Edits to a minibinder against a Sphingomonas HTH domain protein

The target is a DNA binding HTH domain-containing protein from Sphingomonas.

Target sequence: MPIEMPRMMGLQTAYEILGGKKALADALGVCVRSLNHKLNADRGVSNLDLFVTAKTLETRGTKMLEHAAKLRAVLADNQVARR

Starting binder sequence: MSKEELKEFVLENLEKLKEKFRKKVPKEFPEEDRDVAMDYYYYLVQKILDPEVTLEDYKFTEEELKLIEELEDKIKKIFKKVIEELEEEEEEEQ

Backbone model:
């Protein structure tokens, strides 16, 4: 298996989670064409790419968990009110 | 600031530096140059963190390379200014 394949798949999964290539490109600070070169193995995926991508996902995940908790709180309040 | 200190400073402040540089881009560059300015900024950051990285590894197109040749000195000046401004802000908080 090529060494670059796990790195490229990592970036692909990340941009799918973030909602598109533009979202990941913006997080990295590069244009979409530059990101596509990385995804096509034309340009190496650096440790910086992985670090920034992971940090971006961590920030998104924290916000998602916080919002999920708020939704569960609303659900619990509605259940109590109906009783 | 030593090379090791700069590397640590850049790594610790990646998002702040990016946003500070991004905010200057519309004032400093016409729209057609802004993608190259941001991409070259990212290369400069990567070069600080990993000095073995070369411009060739980035596979810029020939058109992009021509723009880089024209804009490189200006981008590097703004990059230095952004680092200096952020460094001064951190010292003021101490």
């Amino acid at each position: 298996m090529p060494i670059e394949m796990p790195r490229m798949m990592g970036l692909q999964t990340a941009y799918e989670i973030l909602g598109g290539k533009k979202a990941l490109a913006d997080a990295l600070g590069v244009c979409v064409r530059s990101l596509n070169h990385k995804l096509n193995a034309d340009r190496g995926v650096s440790n910086l790419d992985l670090f920034v991508t992971a940090k971006t996902l961590e920030t998104r995940g924290t916000k998602m968990l916080e919002h999920a908790a708020k939704l569960r709180a609303v659900l619990a309040d509605n259940q109590v009110a109906r009783r | 600031m030593s090379k090791e200190e700069l590397k640590e400073f850049v790594l610790e402040n990646l998002e702040k530096l990016k946003e500070k540089f991004r905010k200057k881009v519309p004032k400093e560059f016409p729209e057609e140059d802004r993608d190259v300015a941001m991409d070259y900024y990212y290369y400069l950051v990567q070069k600080i963190l990993d000095p073995e990285v070369t411009l060739e590894d980035y596979k810029f197109t020939e058109e992009e390379l021509k723009l880089i040749e024209e804009l490189e000195d200006k981008i590097k000046k703004i990059f230095k200014k952004v680092i200096e401004e952020l460094e001064e802000e951190e010292e003021e908080e101490q």

These structures and effects are computational: a prediction, not an assay, decides each outcome.

Step 1. Against the target, Y58->A makes for a better predicted binder. Y58, in a binder loop, lies against target R43 and hydrogen bonds to it through the backbone, whereas alanine only grazes it. Binder D35 gains a salt bridge with target R33, while binder Q46 loses its hydrogen bond to target S46 and binder K59 stops resting on target D42. Removing the bulky ring may let the binder settle more comfortably. The variant becomes the template, the best design so far, on which the next edit is made.

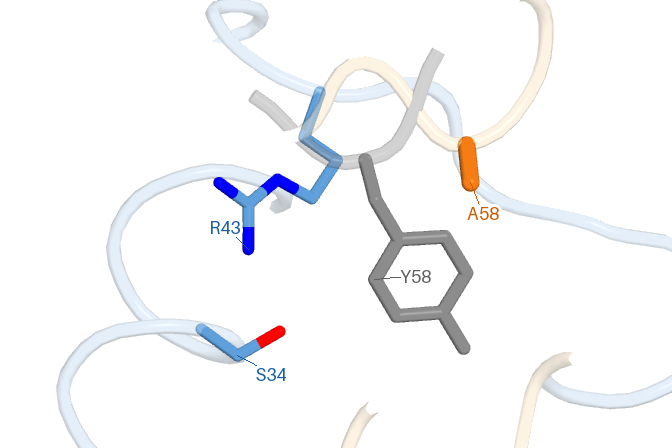
Y58->A beside target S34 and R43, with the old side chain gray, the new one orange and target residues blue. In every panel, a dashed line is a polar contact in that particular model; the discussion ignores those that don't recur across predictions.

Step 2. Adding Y42->H to the binder should leave predicted binding about the same. Y42, on helix 2, sits among target L28, V30, L48 and D49, and hydrogen bonds to both the side chain and backbone of D49. Histidine still meets target V30 and L48, keeps the bond to the D49 side chain and adds one to the L28 backbone. A smaller polar ring seems able to do much the same job. The template keeps Y42.

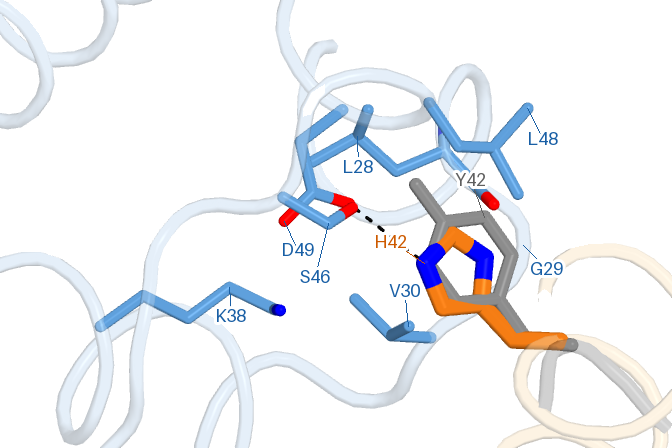
Y42->H among target L28, V30, L48, D49 and their neighbors.

Step 3. Per the run, P26->K appears to compromise predicted binding. Neither proline nor lysine at this helix 1 position makes a lasting contact with the target, so the contacts do not explain the loss. Proline may help set the local shape of the backbone. P26 stays.

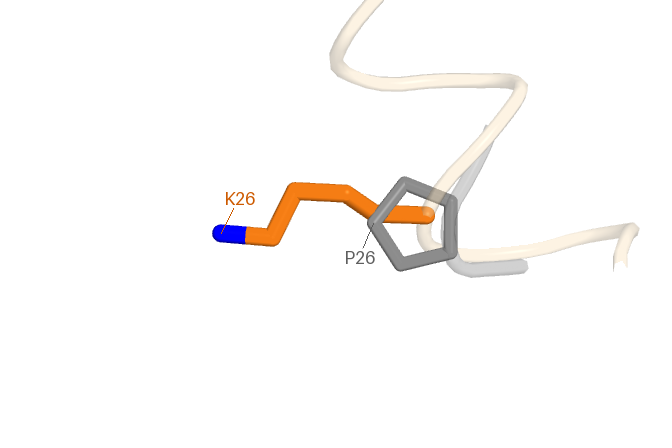
P26->K, with no target residue close enough to be drawn.

Step 4. Following D35->E, D39->N and E64->K, the modelled complex shows greatly impaired binding. In the template, D35 and D39 on helix 2 both contact target C31 and form salt bridges with target R33, and E64 on helix 3 pairs with target R33 and R43. The variant cannot be placed reliably on the target. Removing one negative charge and reversing another beside these arginines is a likely cause, though no single edit can be blamed. All three are dropped.

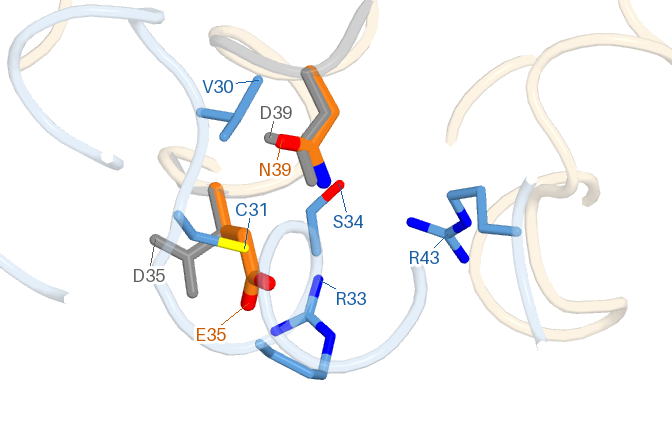
D39->N and D35->E, laid onto the template's pose, near target V30, C31, R33, S34 and R43.

Step 5. Y42->R: predicted binding deteriorates sharply versus the template. The tyrosine ring fills a nonpolar patch of target L28, V30 and L48 while bonding to target D49; with arginine, the binder has no dependable docked position. Arginine could in principle pair with the aspartate, but its flexible, charged side chain is probably a poor replacement for a ring in this patch. Y42 is retained.

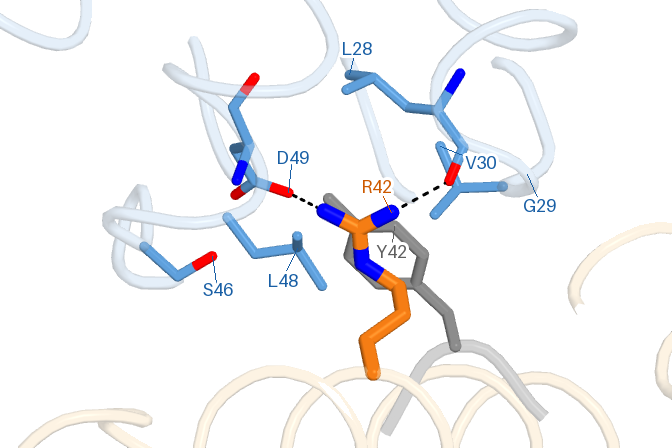
Y42->R with target L28, G29, V30, S46, L48 and D49.

Step 6. F9->L makes computed binding weaker. Position 9, on binder helix 1, has no consistent contact with the target before or after, so the interface offers no direct explanation. The larger phenylalanine might support the binder's own helical packing. The edit is not kept.

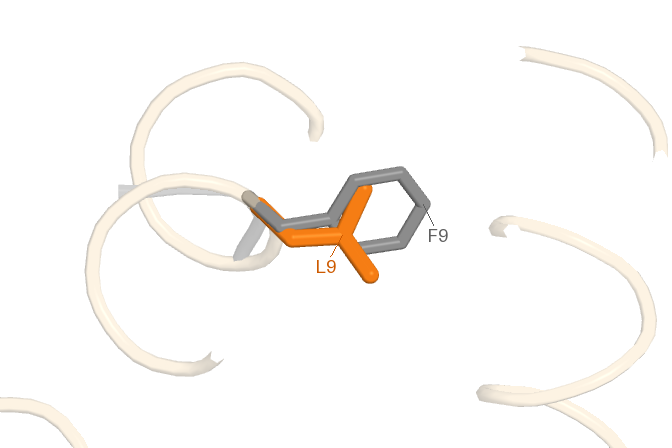
F9->L, with no target residue within drawing range.

Step 7. Against the target, L86->V makes for an essentially unchanged binder in the prediction. Neither residue at this helix 3 position engages the target steadily. Elsewhere, binder V45 loses its contact with target L48, at no evident cost. The template stays as it is.

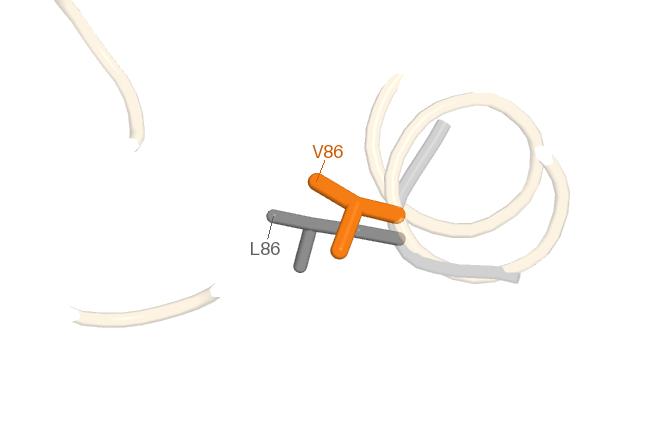
L86->V, with no target residue near enough to show.

Step 8. Adding E12->D, L14->Y and Y41->M to the binder is expected to make binding tighter. On helix 1, L14 rests against target F51, whereas Y14 lies against target L28 and V52 and hydrogen bonds to the L28 backbone. Position 12 has no steady target contact either way, and on helix 2, M41 brushes target G29 where Y41 has no lasting contact. Binder K18 gains contact with target A27 and binder Q46 with target L48, while the salt bridge from binder D35 to target R33 goes. Y14, which combines nonpolar contact with a hydrogen bond, is a plausible contributor, but this step does not separate the edits. All three enter the template.

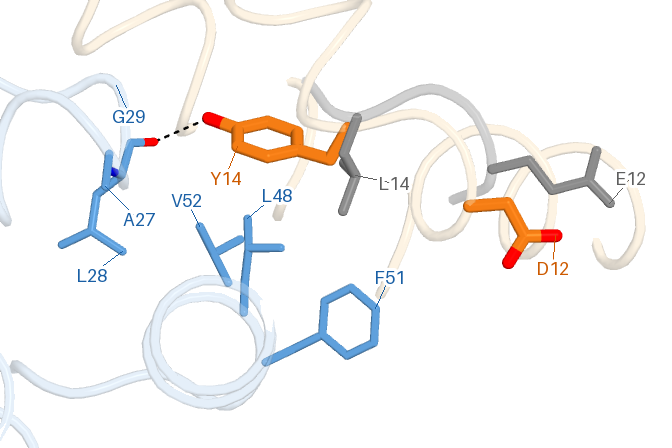
L14->Y and E12->D, with target residues including L28, F51 and V52.

Step 9. Per the run, Y42->F appears to compromise predicted binding severely. Phenylalanine keeps the ring but lacks the hydroxyl that can bond to target D49, and no trustworthy arrangement of the complex emerges. Taken with histidine and arginine, this suggests that the site needs both a ring and a hydrogen bond donor. The template keeps its tyrosine.

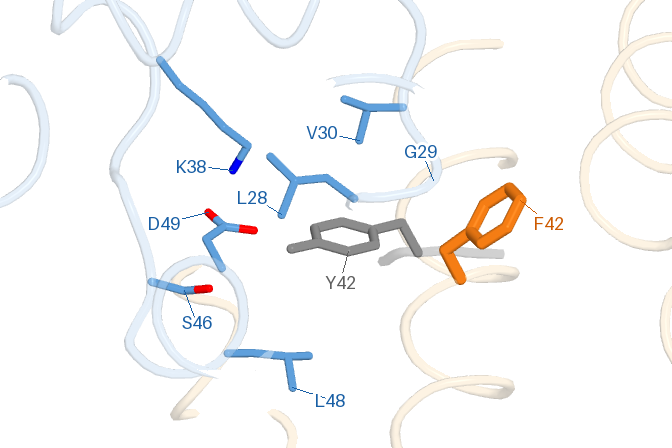
Y42->F among target L28, V30, L48, D49 and their neighbors.

Step 10. Following E92->A, the modelled complex shows roughly unchanged binding. The position is near the end of binder helix 3, and neither side chain holds a contact with the target. Binder Y14 stops leaning on target L28, apparently without consequence. The edit is not carried forward.

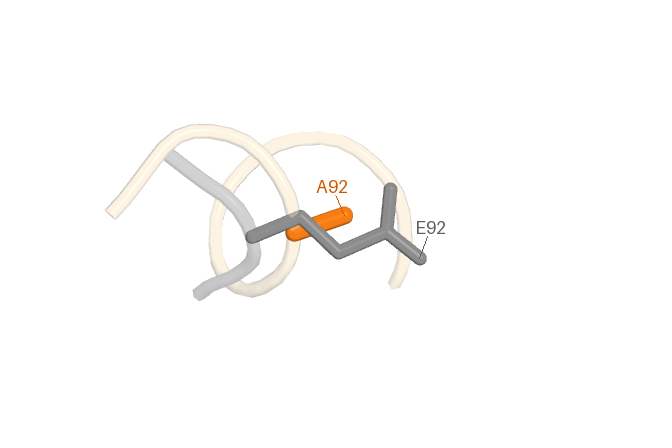
E92->A, with no target residue close enough to appear.

Step 11. Q46->L: predicted binding holds steady versus the template. Glutamine and leucine at this helix 2 position both lie against target L48, so a more hydrophobic side chain seems to add little. Binder D35 regains its salt bridge with target R33 and binder Y42 gains a hydrogen bond to target S46, with no net benefit. Q46 remains.

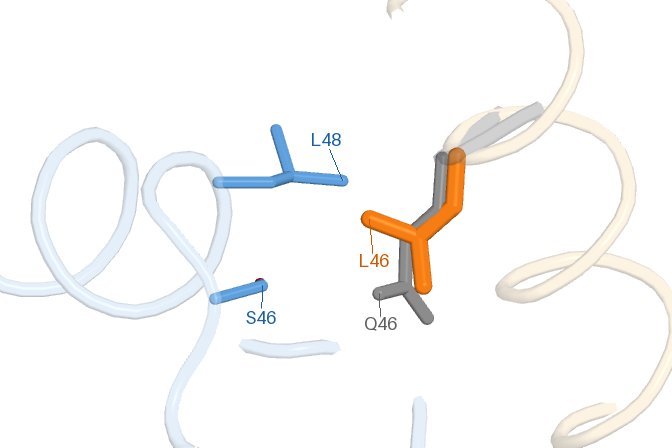
Q46->L beside target S46 and L48.

Step 12. M41->Q makes computed binding little different. Methionine only skims target G29, while glutamine hydrogen bonds to its backbone. Binder D35 also pairs with target R33, and binder Q46 bonds to target S46. These polar contacts may do no more than repay the cost of displacing water. The template keeps M41.

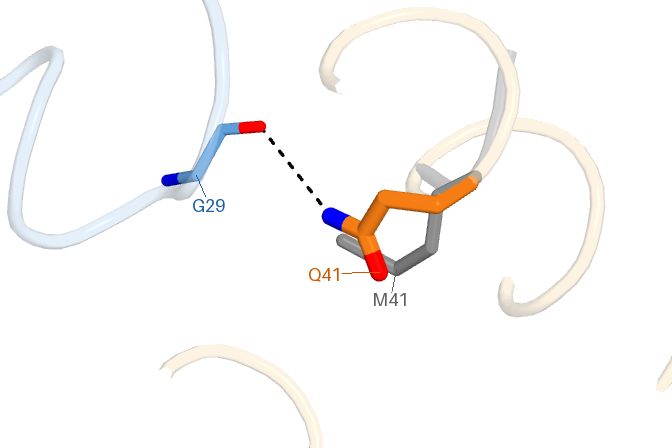
M41->Q beside target G29.

Step 13. Against the target, R22->N, M41->W and E64->Q make for a far worse predicted binder. R22, on helix 1, hydrogen bonds to the backbone of target D26, which the shorter asparagine does not. W41 makes no steady contact, and Q64 gives up the salt bridge with target R33 for a faint touch. Binder Y14 gains contact with target L48 and binder K59 with target D42, while binder K18 stops resting on target A27. Losing polar links in separate parts of the interface could explain the drop, but the edits' shares are unknown. None is kept.

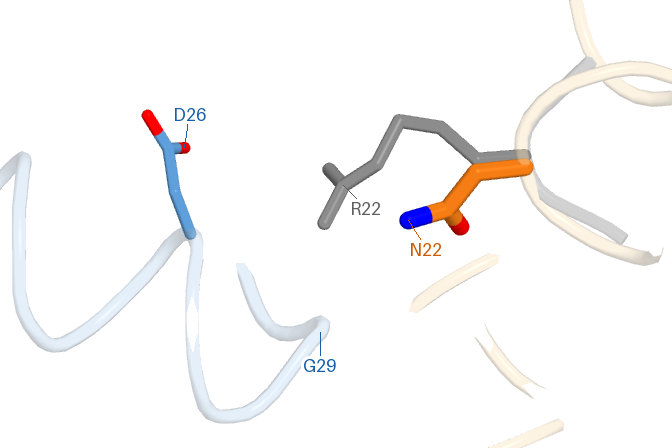
R22->N near target D26 and G29.

Step 14. Adding K18->E to the binder is predicted to make binding much weaker. K18, on helix 1, hydrogen bonds to the backbones of target D26 and A27 and lies against target A27 and G29. A target helix ends here, where exposed carbonyl oxygens suit a positive donor. Glutamate cannot donate those bonds and is probably repelled, and the variant finds no reliable placement. K18 stays.

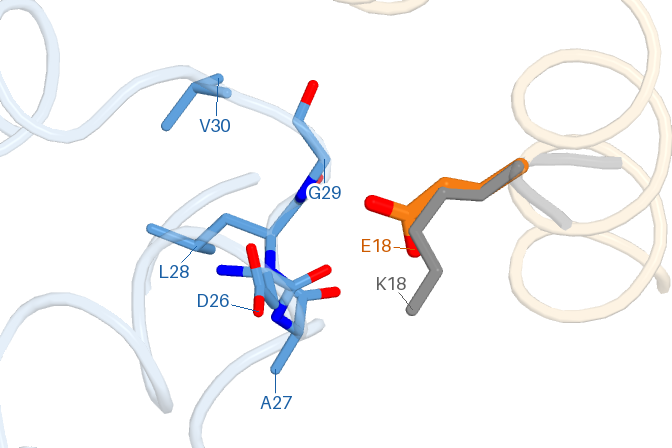
K18->E, laid onto the template's pose, with target D26, A27, L28, G29 and V30.

Step 15. Per the run, K59->G appears to boost predicted binding. In the binder loop, K59 lies against target H37, while glycine makes only glancing contact with target R33 and H37. Binder Y14 also stops leaning on target L28, though their hydrogen bond remains. The contacts do not readily explain the gain; glycine may relax the loop, or it may help to remove a positive charge near the target's arginines. G59 joins the template.

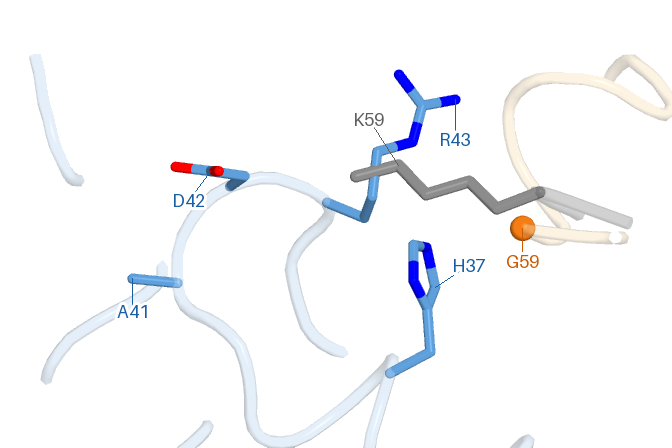
K59->G near target H37, A41, D42 and R43.

Step 16. Following K18->I, D35->W and E56->F, the modelled complex shows heavily impaired binding. I18 touches target L28 and G29 but cannot make lysine's hydrogen bonds to target D26 and A27. W35 meets target C31 as aspartate does, and loop position 56 has no steady contact either way. Binder Y14 regains its packing with target L28 and binder D39 bonds to target S34, while binder Y42 loses its packing with target D49. The lost lysine bonds are a likely factor, in line with step 14, though the other edits may contribute. The template is unchanged.

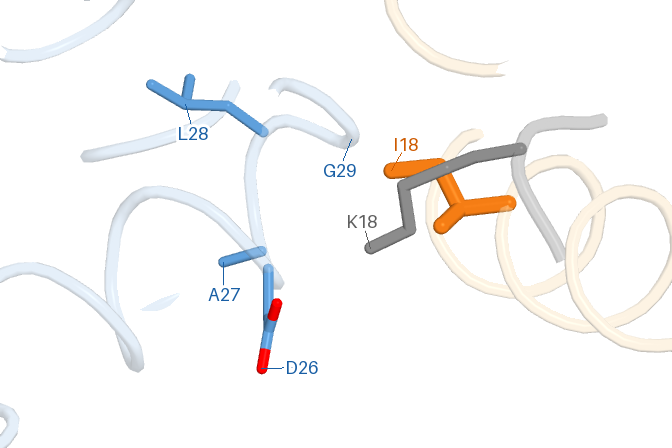
K18->I with target D26, A27, L28 and G29.

Step 17. D35->N, V45->I and E64->A: predicted binding deteriorates versus the template. On helix 2, N35 and I45 preserve the contacts with target C31 and L48, respectively, and binder Y14 again leans on target L28. A64, however, loses both the packing and the salt bridge with target R33. That is the most visible loss and a plausible cause, although it is not tested alone. The edits are discarded.

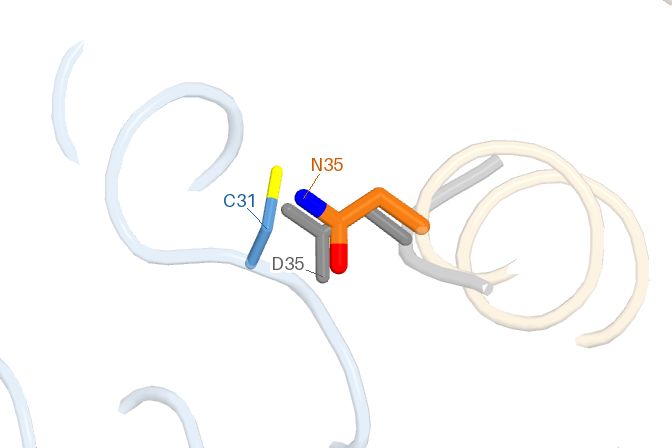
D35->N beside target C31.

Step 18. Y14->L, L49->F and E56->A make computed binding much weaker. L14 loses the hydrogen bond to the target L28 backbone and hardly reaches target V52. F49, on helix 2, meets target L48 as leucine does, and position 56 still has no steady contact. Binder K18 and M38 come away from target G29 and binder R22 loses its bond to target D26, while binder Q46 gains bonds to target K38 and S46. Y14 may help seat the binder on this stretch of target backbone, but the bulkier F49 could also shift it. None of the edits is adopted.

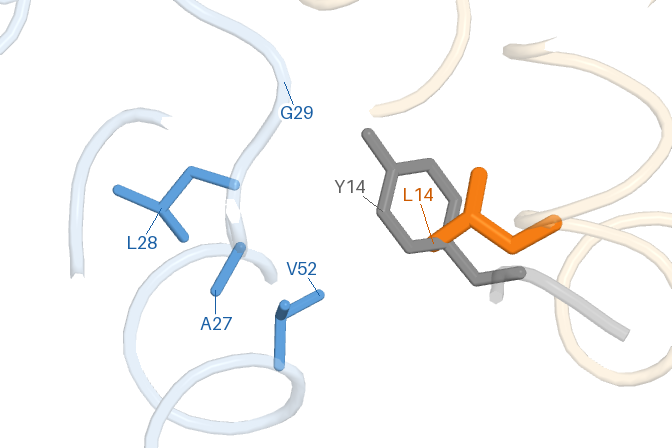
Y14->L with target A27, L28, G29 and V52.

The best design overall is the template from step 15, which carries E12->D, L14->Y, Y41->M, Y58->A and K59->G. It is predicted to bind far better than the starting design, and its interface is modelled with confidence.

Final binder sequence: MSKEELKEFVLDNYEKLKEKFRKKVPKEFPEEDRDVAMDYMYYLVQKILDPEVTLEDAGFTEEELKLIEELEDKIKKIFKKVIEELEEEEEEEQ

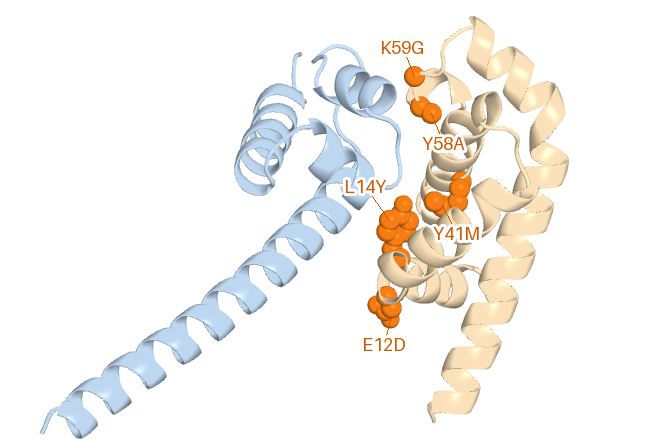
The whole final complex, with the target pale blue, the binder pale orange and side chains that differ from the start as orange spheres.

The predictions favor a binder that covers the target's nonpolar patch at L28, V30 and L48 and hydrogen bonds to the backbone beside it. Binder position 42 appears to need a ring that can donate a hydrogen bond to target D49: tyrosine or histidine serves, while phenylalanine and arginine fare far worse. Lysine at 18 suits the backbone of target D26 and A27. Tyrosine at 14 and arginine at 22 bond to the same stretch, and acidic residues at 39 and 64 suit the region of target C31 and R33, although the evidence for these four comes from combined edits. Nonpolar binder residues complete the surface, with L11 on target F51, M38 on target G29, and V45 and L49 on target L48.

The predictions also favor small residues at binder loop positions 58 and 59, and keeping binder F9 and P26 despite their lack of steady target contact. Extra hydrophobicity at 46 or an extra hydrogen bond at 41 brings no predicted gain. The changes to avoid are a negative charge at 18, loss of the ring or the donor at 42, and combinations that strip away backbone hydrogen bonds or the acidic partners of target R33.